# Side-chain swaps in a minibinder against TusA

The target was TusA, a tRNA 5-methylaminomethyl-2-thiouridine synthase from Alphaproteobacteria.

Target sequence: MTKAAQGEIDAIGLLCPLPVLKLQKALRALKPGQQVTLLATDPASRIDVPHFCAQAGHRVIETRQDNETLIYLVECGAAPTAEKDA

Starting binder sequence: MSALDWLERVLDNKDPDVTEGELEAVLDEYFDAAWASYIANGPDGGITEAEFRRLRAPSIAEILRKYRAG

Predicted structure:
Amino acid sequence: MTKAAQGEIDAIGLLCPLPVLKLQKALRALKPGQQVTLLATDPASRIDVPHFCAQAGHRVIETRQDNETLIYLVECGAAPTAEKDA
Amino acid sequence: MSALDWLERVLDNKDPDVTEGELEAVLDEYFDAAWASYIANGPDGGITEAEFRRLRAPSIAEILRKYRAG
């Protein structure tokens, strides 16, 4: 029951931008290509989450809705300050 | 520093030099930028500007309430 380690971020009941703040913290611990799932109930997250991902260089792979819960699959991107091919 | 980085710091540490007015202003700027991004990317008709304004208002109020209560 207390399993939070499935790569899911529980932001149910949180108002924006709090879900994105939790997502930001979780993504700092991930490497490019790794994925995390964000669960949110605030409808404004439909604008908030894609905006954050675009700014930070992450990708929203999938957006689903289960009843009032919005489910975002987010892929950790490369560092946003990298502007060149290596 | 991004607005989210600033917000994270302020909300985690309750900086006594940051007023409610300053916090509200940064939240407003953040949401304005998020709306602009949504419009620029070809909005899908899921959320109108009026609806977004109604959604962001309680978010800002709740954050300010928690900040004030601390």

All structures and outcomes described here are computed predictions, not laboratory measurements.

1. The first variant put L4V, A34Q and W35V into the starting design, which served as the template. The predicted effect on binding was a large reduction. In the template, binder Leu4 rested against target Val20, Leu21 and Phe52, Ala34 against target His51, and Trp35 against target Ile47. The variant could not be placed reliably on TusA. Shrinking two hydrophobic side chains may have removed needed packing, or glutamine may have crowded the histidine.

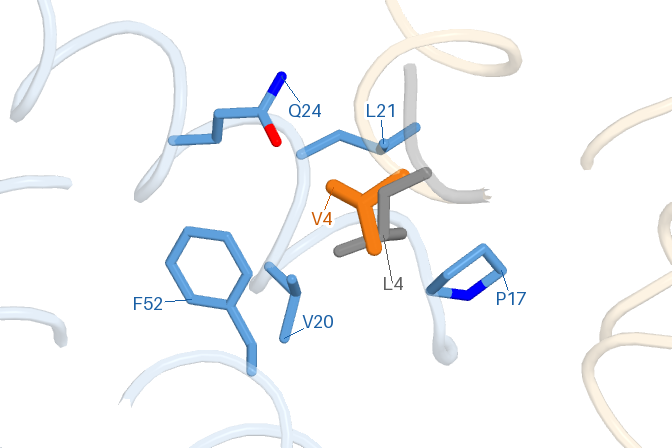
L4V with target Val20, Leu21 and Phe52, showing the old side chain in gray, the new one in orange and target residues in blue. Each close-up shows one of several predicted models, with close polar atoms joined by dashes; the text counts only contacts that most of the models share.

2. F31Y, Y38F and F52G added up to a predicted setback. Binder Phe38 still met target Ile47, but Tyr31 traded target Pro17 for Ala44. Glycine at binder position 52 gave up the old ring's packing on target Ala44 and Ile47, and binder Ser59 lost its hydrogen bond to the target's Cys16 backbone. Poorer coverage of this nonpolar surface was a plausible cause.

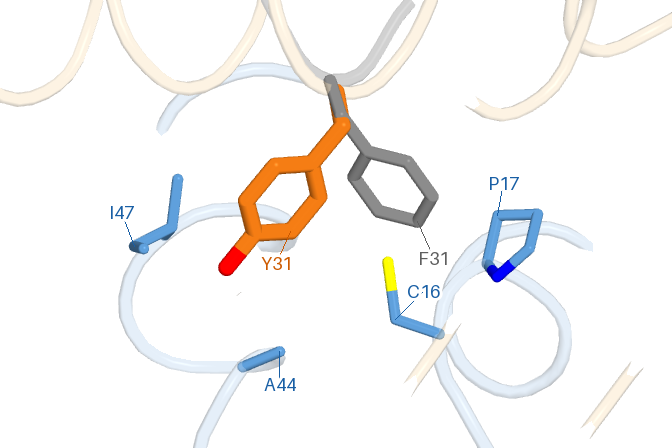
F31Y beside target Cys16, Pro17, Ala44 and Ile47.

3. D12W, L27V and I47E rendered the binder much less potent in the prediction. Binder Asp12 had formed a salt bridge with target Lys25, Leu27 had covered target Pro17, and the binder's loop residue Ile47 had lain against the target's Arg46 and Ile47. No dependable complex emerged, perhaps because the swaps removed a charge pair while also reducing hydrophobic packing.

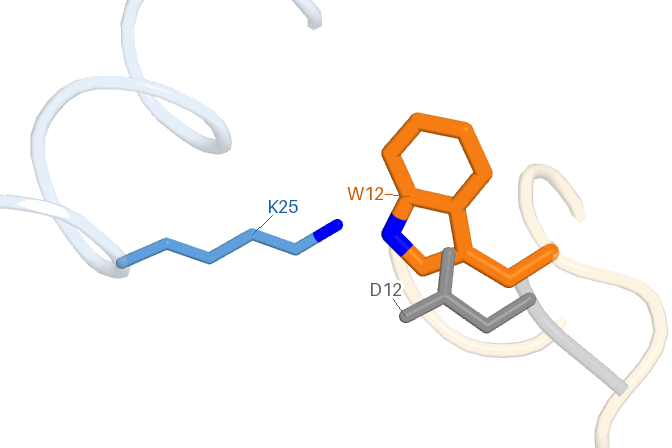
D12W near target Lys25, with the variant laid onto the template's pose.

4. The computed effect of L7V, E8R and S37T, judged against the template, was weaker binding. In the binder's first helix, Glu8 had hydrogen-bonded to target Gln24 and paired with target Arg28. Arg8 only leaned on target Leu21, and binder Asp12 lost its salt bridge too. A positive charge probably suited this basic patch poorly. Binder Thr37 gained a hydrogen bond to target His51, while Val7 lost a faint contact with target Pro17.

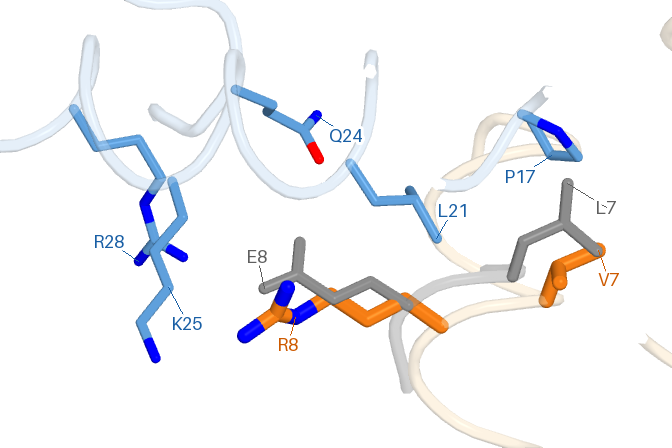
E8R and L7V with target Pro17, Leu21, Gln24, Lys25 and Arg28.

5. For D5R, E8Y and L55I, the prediction was a major setback. Binder Asp5 and Glu8 had both engaged target Gln24 and Arg28, while Leu55 in the third helix had sat on target Pro43 and Ala44. The new binding position was too uncertain to interpret, but removing two acids and placing an arginine near target Arg28 could have turned attraction into repulsion.

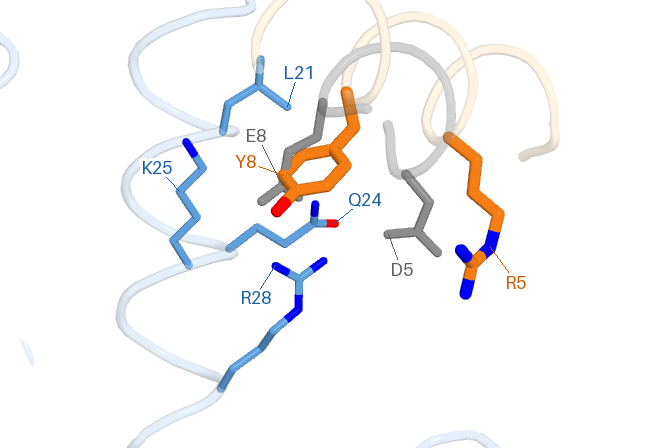
E8Y and D5R laid onto the template's pose, near target Gln24, Lys25 and Arg28.

6. F31H, S37D and R56A left the binder with lower predicted affinity. Phe31, in the binder's second helix, had pressed against target Cys16 and Pro17, which the smaller, more polar histidine only grazed. Binder Asp37 kept the contact with target His51, and position 56 had no lasting partner before or after. The loosened ring packing was the most visible explanation, though it was not tested alone.

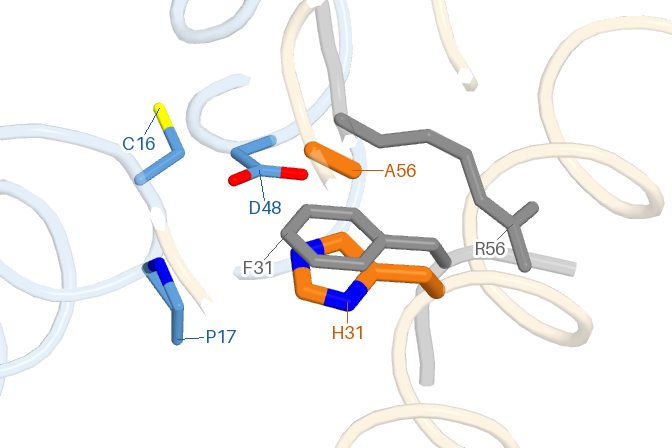
F31H and R56A, drawn with target Cys16, Pro17 and Asp48.

7. The effect of Y30F, F52Y and P58A on modelled binding was an improvement. Without its hydroxyl, binder Phe30 still covered target Pro17, Asp48 and His51 but no longer hydrogen-bonded to Asp48. Binder Tyr52 took over that bond while staying against target Ala44 and Ile47, so the acid may have been better served from the third helix. Binder Ala58 skimmed target Leu15 as proline had, and Leu4 gained a backbone hydrogen bond to target Gln24. All three swaps entered the template.

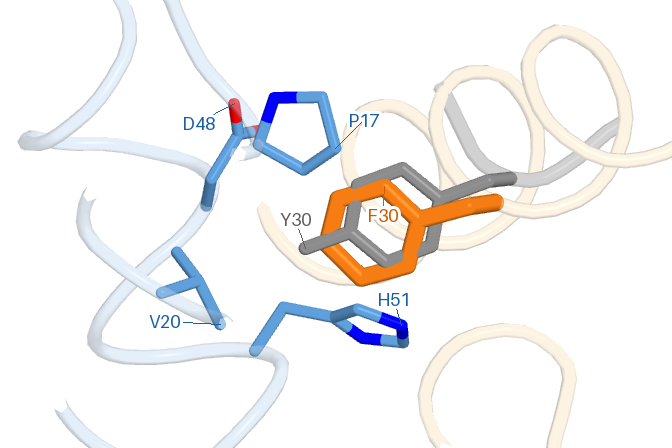
Y30F among target Pro17, Val20, Asp48 and His51.

8. L4Y, D5H and A33L amounted to a large predicted setback against the new template. Binder Tyr4 kept leucine's contacts, reached target His51 and hydrogen-bonded to the target's Phe52 backbone, while positions 5 and 33 stayed marginal. Elsewhere, binder Phe30, Phe31 and Ile47 lost their packing on target His51, Pro17 and Pro43, respectively. The bulkier residues may have shifted the binder enough to loosen the rest of the interface.

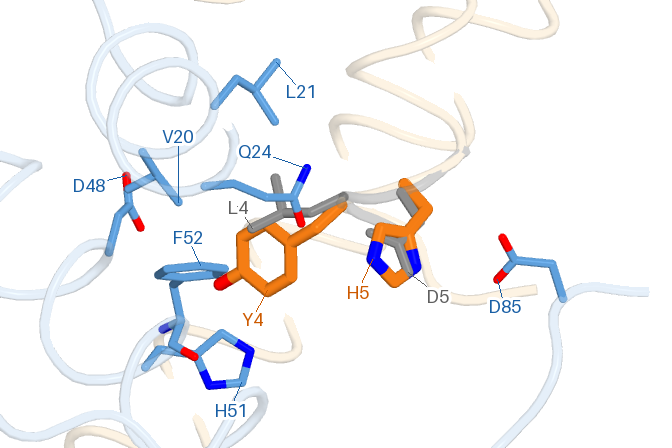
L4Y and D5H with target Val20, Leu21, Gln24, His51 and Phe52.

9. D5H, L55F and S59W made the binder far less potent, as modelled. The small binder Ser59 had hydrogen-bonded to the target's Cys16 backbone, and Leu55 had touched target Pro43 and Ala44. The variant had no trustworthy bound arrangement. Tryptophan may have been too large so close to the target's loop, although the other swaps could have contributed.

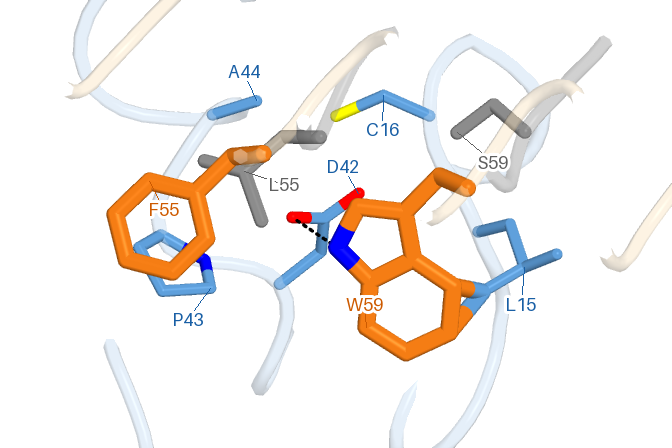
S59W and L55F near target Leu15, Cys16, Asp42, Pro43 and Ala44.

10. The expected effect of L11F, F30L and F31Y was a reduction in binding. Binder Leu30 held on to target Pro17 but lost Asp48 and His51, suggesting that an aromatic ring spanned this surface better. Binder Tyr31 gained a hydrogen bond to the target's Cys16 backbone but also let go of Asp48. Binder Phe11 remained peripheral, and Leu4 lost its backbone bond to target Gln24.

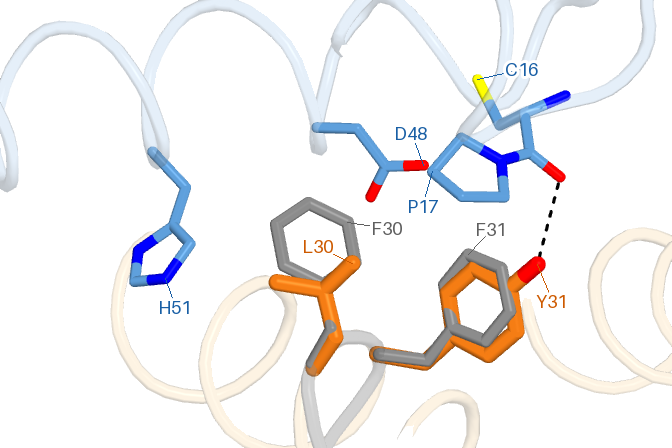
F31Y and F30L beside target Cys16, Pro17, Asp48 and His51.

11. Taken together, E8L, A58Y and S59K were a severe computed setback. Binder Lys59 formed a salt bridge with target Asp42 in place of serine's hydrogen bond, and Tyr58 settled on target Leu15. However, binder Leu8 could not reproduce glutamate's polar bonds to target Gln24 and Arg28, and Tyr52 and Leu55 in the third helix each lost some packing. The new contacts apparently did not repay those losses.

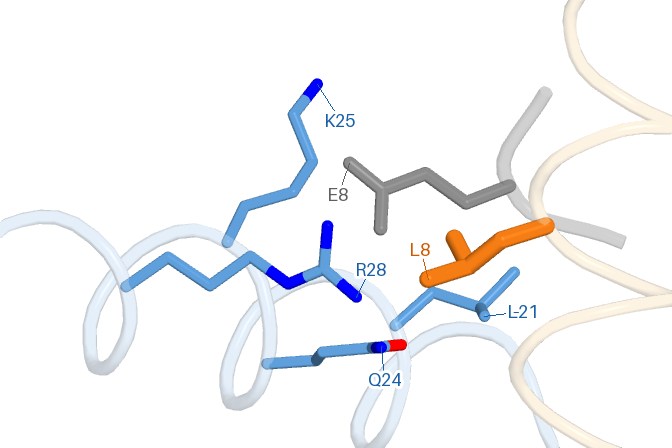
E8L with target Leu21, Gln24, Lys25 and Arg28.

12. F30Y, F31H and S59G rendered the design a weaker predicted binder. Binder Tyr30 kept its packing and added a hydrogen bond to the target's Asp48 backbone. His31 retained only target Pro17, losing Cys16 and Asp48, and Gly59 lacked serine's bond to the target loop. As in variant 6, histidine seemed a poor substitute for the nonpolar ring.

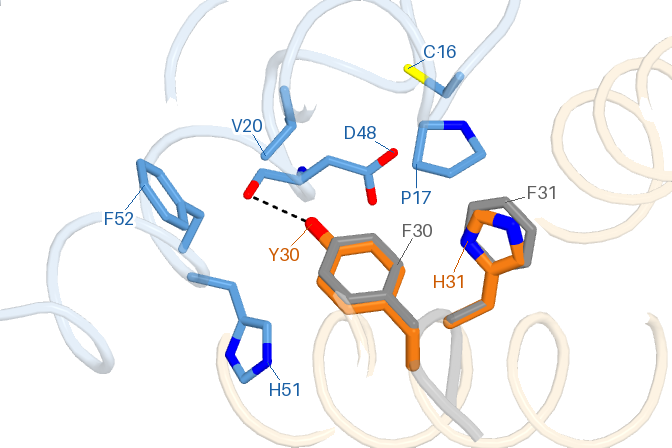
F30Y and F31H among target Cys16, Pro17, Asp48 and His51.

13. Against the template, the predicted effect of K14G, D17S and S59G was stronger binding. Binder loop positions 14 and 17 had no persistent target contact in either form. Gly59 gave up the hydrogen bond and merely brushed target Leu15 and Cys16. Binder Ile47 gained packing on target Arg46, while Phe31 and Tyr52 lost theirs on target Asp48. These contacts did not readily explain the gain. All three swaps were carried forward into the template.

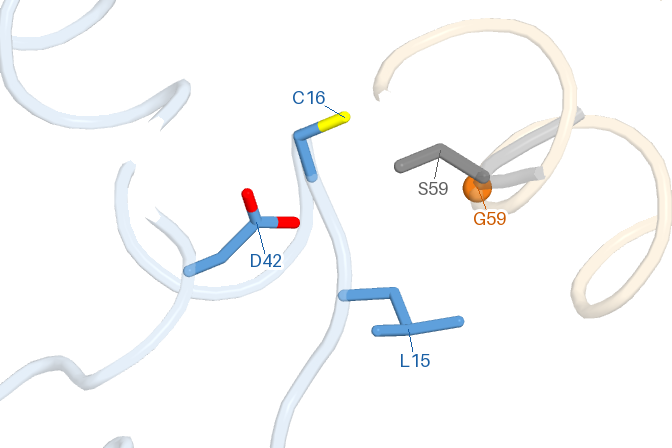
S59G beside target Leu15, Cys16 and Asp42.

14. D5Q, A34Y and I47S came out as a major setback in the prediction. Binder Asp5 had paired with target Arg28, Ala34 had sat close against target His51, and Ile47 had covered the target's Pro43, Arg46 and Ile47. With no convincing complex to inspect, lost charge, crowding by tyrosine and lost loop packing were all possible causes.

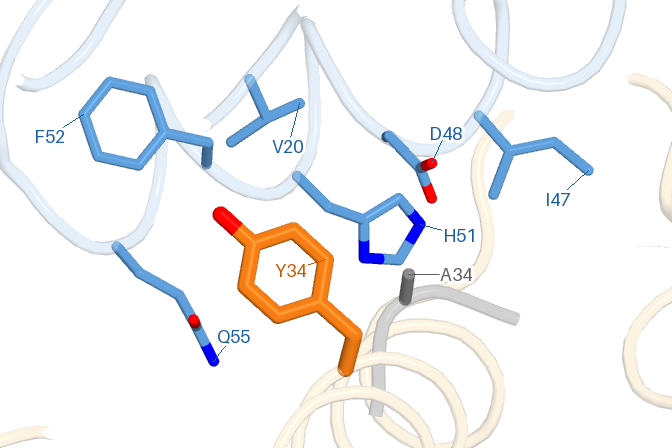
A34Y with target Ile47, Asp48, His51 and Gln55.

15. L4I, L55F and E62D left the binder's predicted potency about the same. Binder Ile4 kept leucine's partners and added target Pro17, Phe55 stayed on target Pro43 and Ala44, and Asp62 still met target Leu15. Each swap preserved hydrophobic or acidic character, which likely explained the tolerance and suggested that L55F alone had not undone variant 9. The template stayed unchanged.

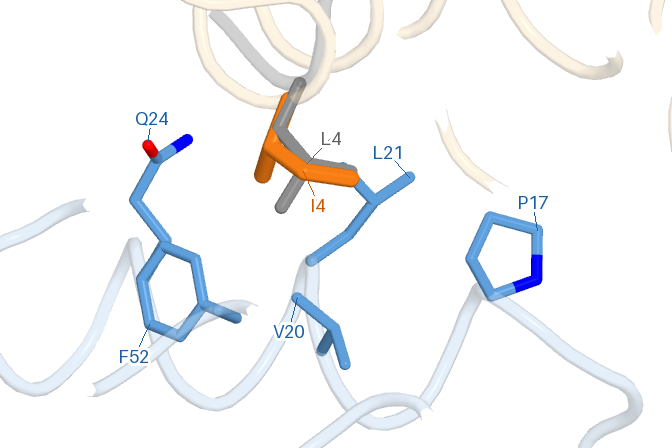
L4I among target Pro17, Val20, Leu21, Gln24 and Phe52.

16. The modelled effect of Y38I, I47Y and A58L was a drop in binding. Binder Ile38 still touched target Ile47, and Leu58 remained at the fringe of target Leu15. Binder Tyr47 kept the loop's packing and even added a hydrogen bond to the target's Pro43 backbone. The contacts offered no clear reason for the decline.

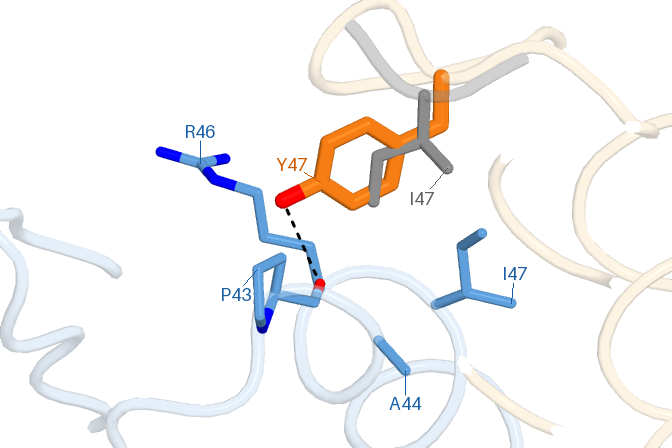
I47Y beside target Pro43, Ala44, Arg46 and Ile47.

17. For E8Y, D12Y and E62Y, the computed result was a setback. Binder Tyr8 hydrogen-bonded to target Lys25, and Tyr62 extended its packing from target Leu15 to Leu18. But the salt bridges from binder Glu8 to target Arg28 and from Asp12 to target Lys25 were gone. Neutral rings were probably a poorer match than acids for this positively charged helix face.

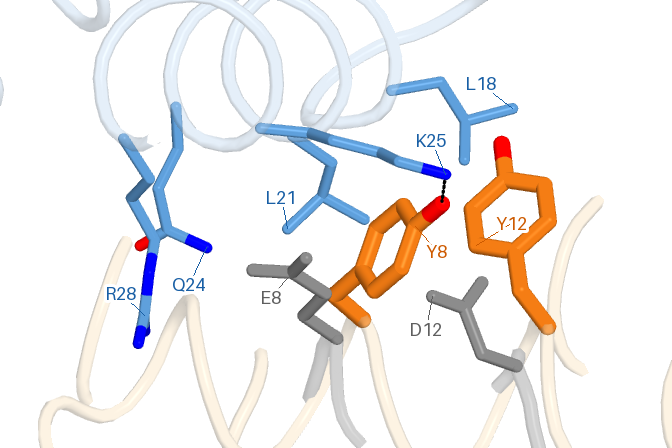
E8Y and D12Y with target Leu18, Leu21, Gln24, Lys25 and Arg28.

18. L11F, L27Y and E62L made the binder's expected affinity much lower. Binder Phe11 now lay against target Leu18, and Tyr27 reached target Cys16 as well as Pro17. Meanwhile, binder Phe30 came away from target Pro17 and Asp48, Ser37 from target His51, and Leu62 from target Leu15. The larger rings may have propped the second helix away from its seat.

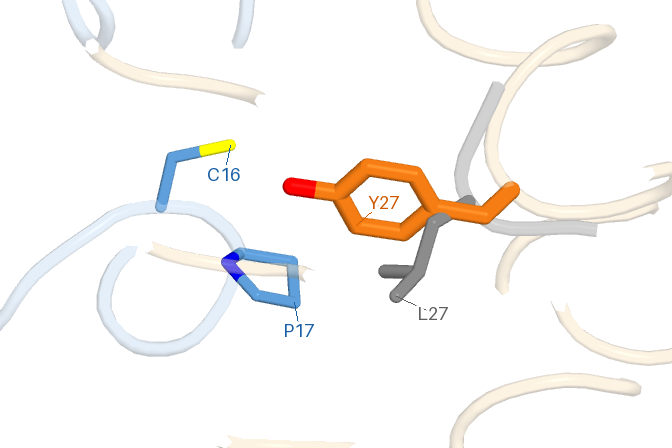
L27Y next to target Cys16 and Pro17.

The best design overall was variant 13, which carried Y30F, F52Y and P58A together with K14G, D17S and S59G. It was predicted to bind far better than the starting design, and its modelled interface was confident.

Final binder sequence: MSALDWLERVLDNGDPSVTEGELEAVLDEFFDAAWASYIANGPDGGITEAEYRRLRAAGIAEILRKYRAG

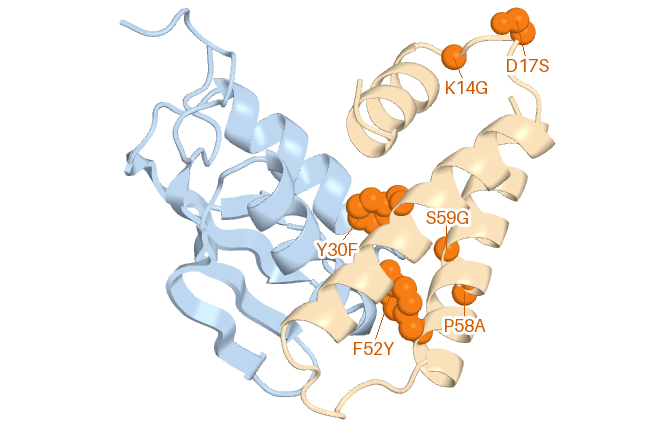
The whole final complex, with the target in pale blue, the binder in pale orange and side chains that differ from the start as orange spheres.

Because the swaps came in groups, the preferences of individual positions were inferences. In the binder's first helix, the predictions favored acids at positions 5, 8 and 12, facing target Gln24, Lys25 and Arg28. Every variant that replaced one fared worse. Beside them, leucine or isoleucine at position 4 suited the hydrophobic patch of target Val20, Leu21 and Phe52.

At the centre, they favored binder Leu27, Phe30 and Phe31 around target Pro17, with the small Ala34 and Ser37 against target His51. Binder Trp35, Tyr38, Ile47 and a hydrophobic residue at 55 covered the target stretch from Pro43 to Ile47, while binder Tyr52 combined ring packing with a hydrogen bond to target Asp48. Near target Leu15, the better designs kept binder position 59 small and 62 acidic.

The predictions argued against more polar rings at binder position 31, bulky residues at 34 or 59, and cutting back the hydrophobic side chains that covered the target. They also repeatedly disfavored variants that gained a new contact while giving up established salt bridges or central packing.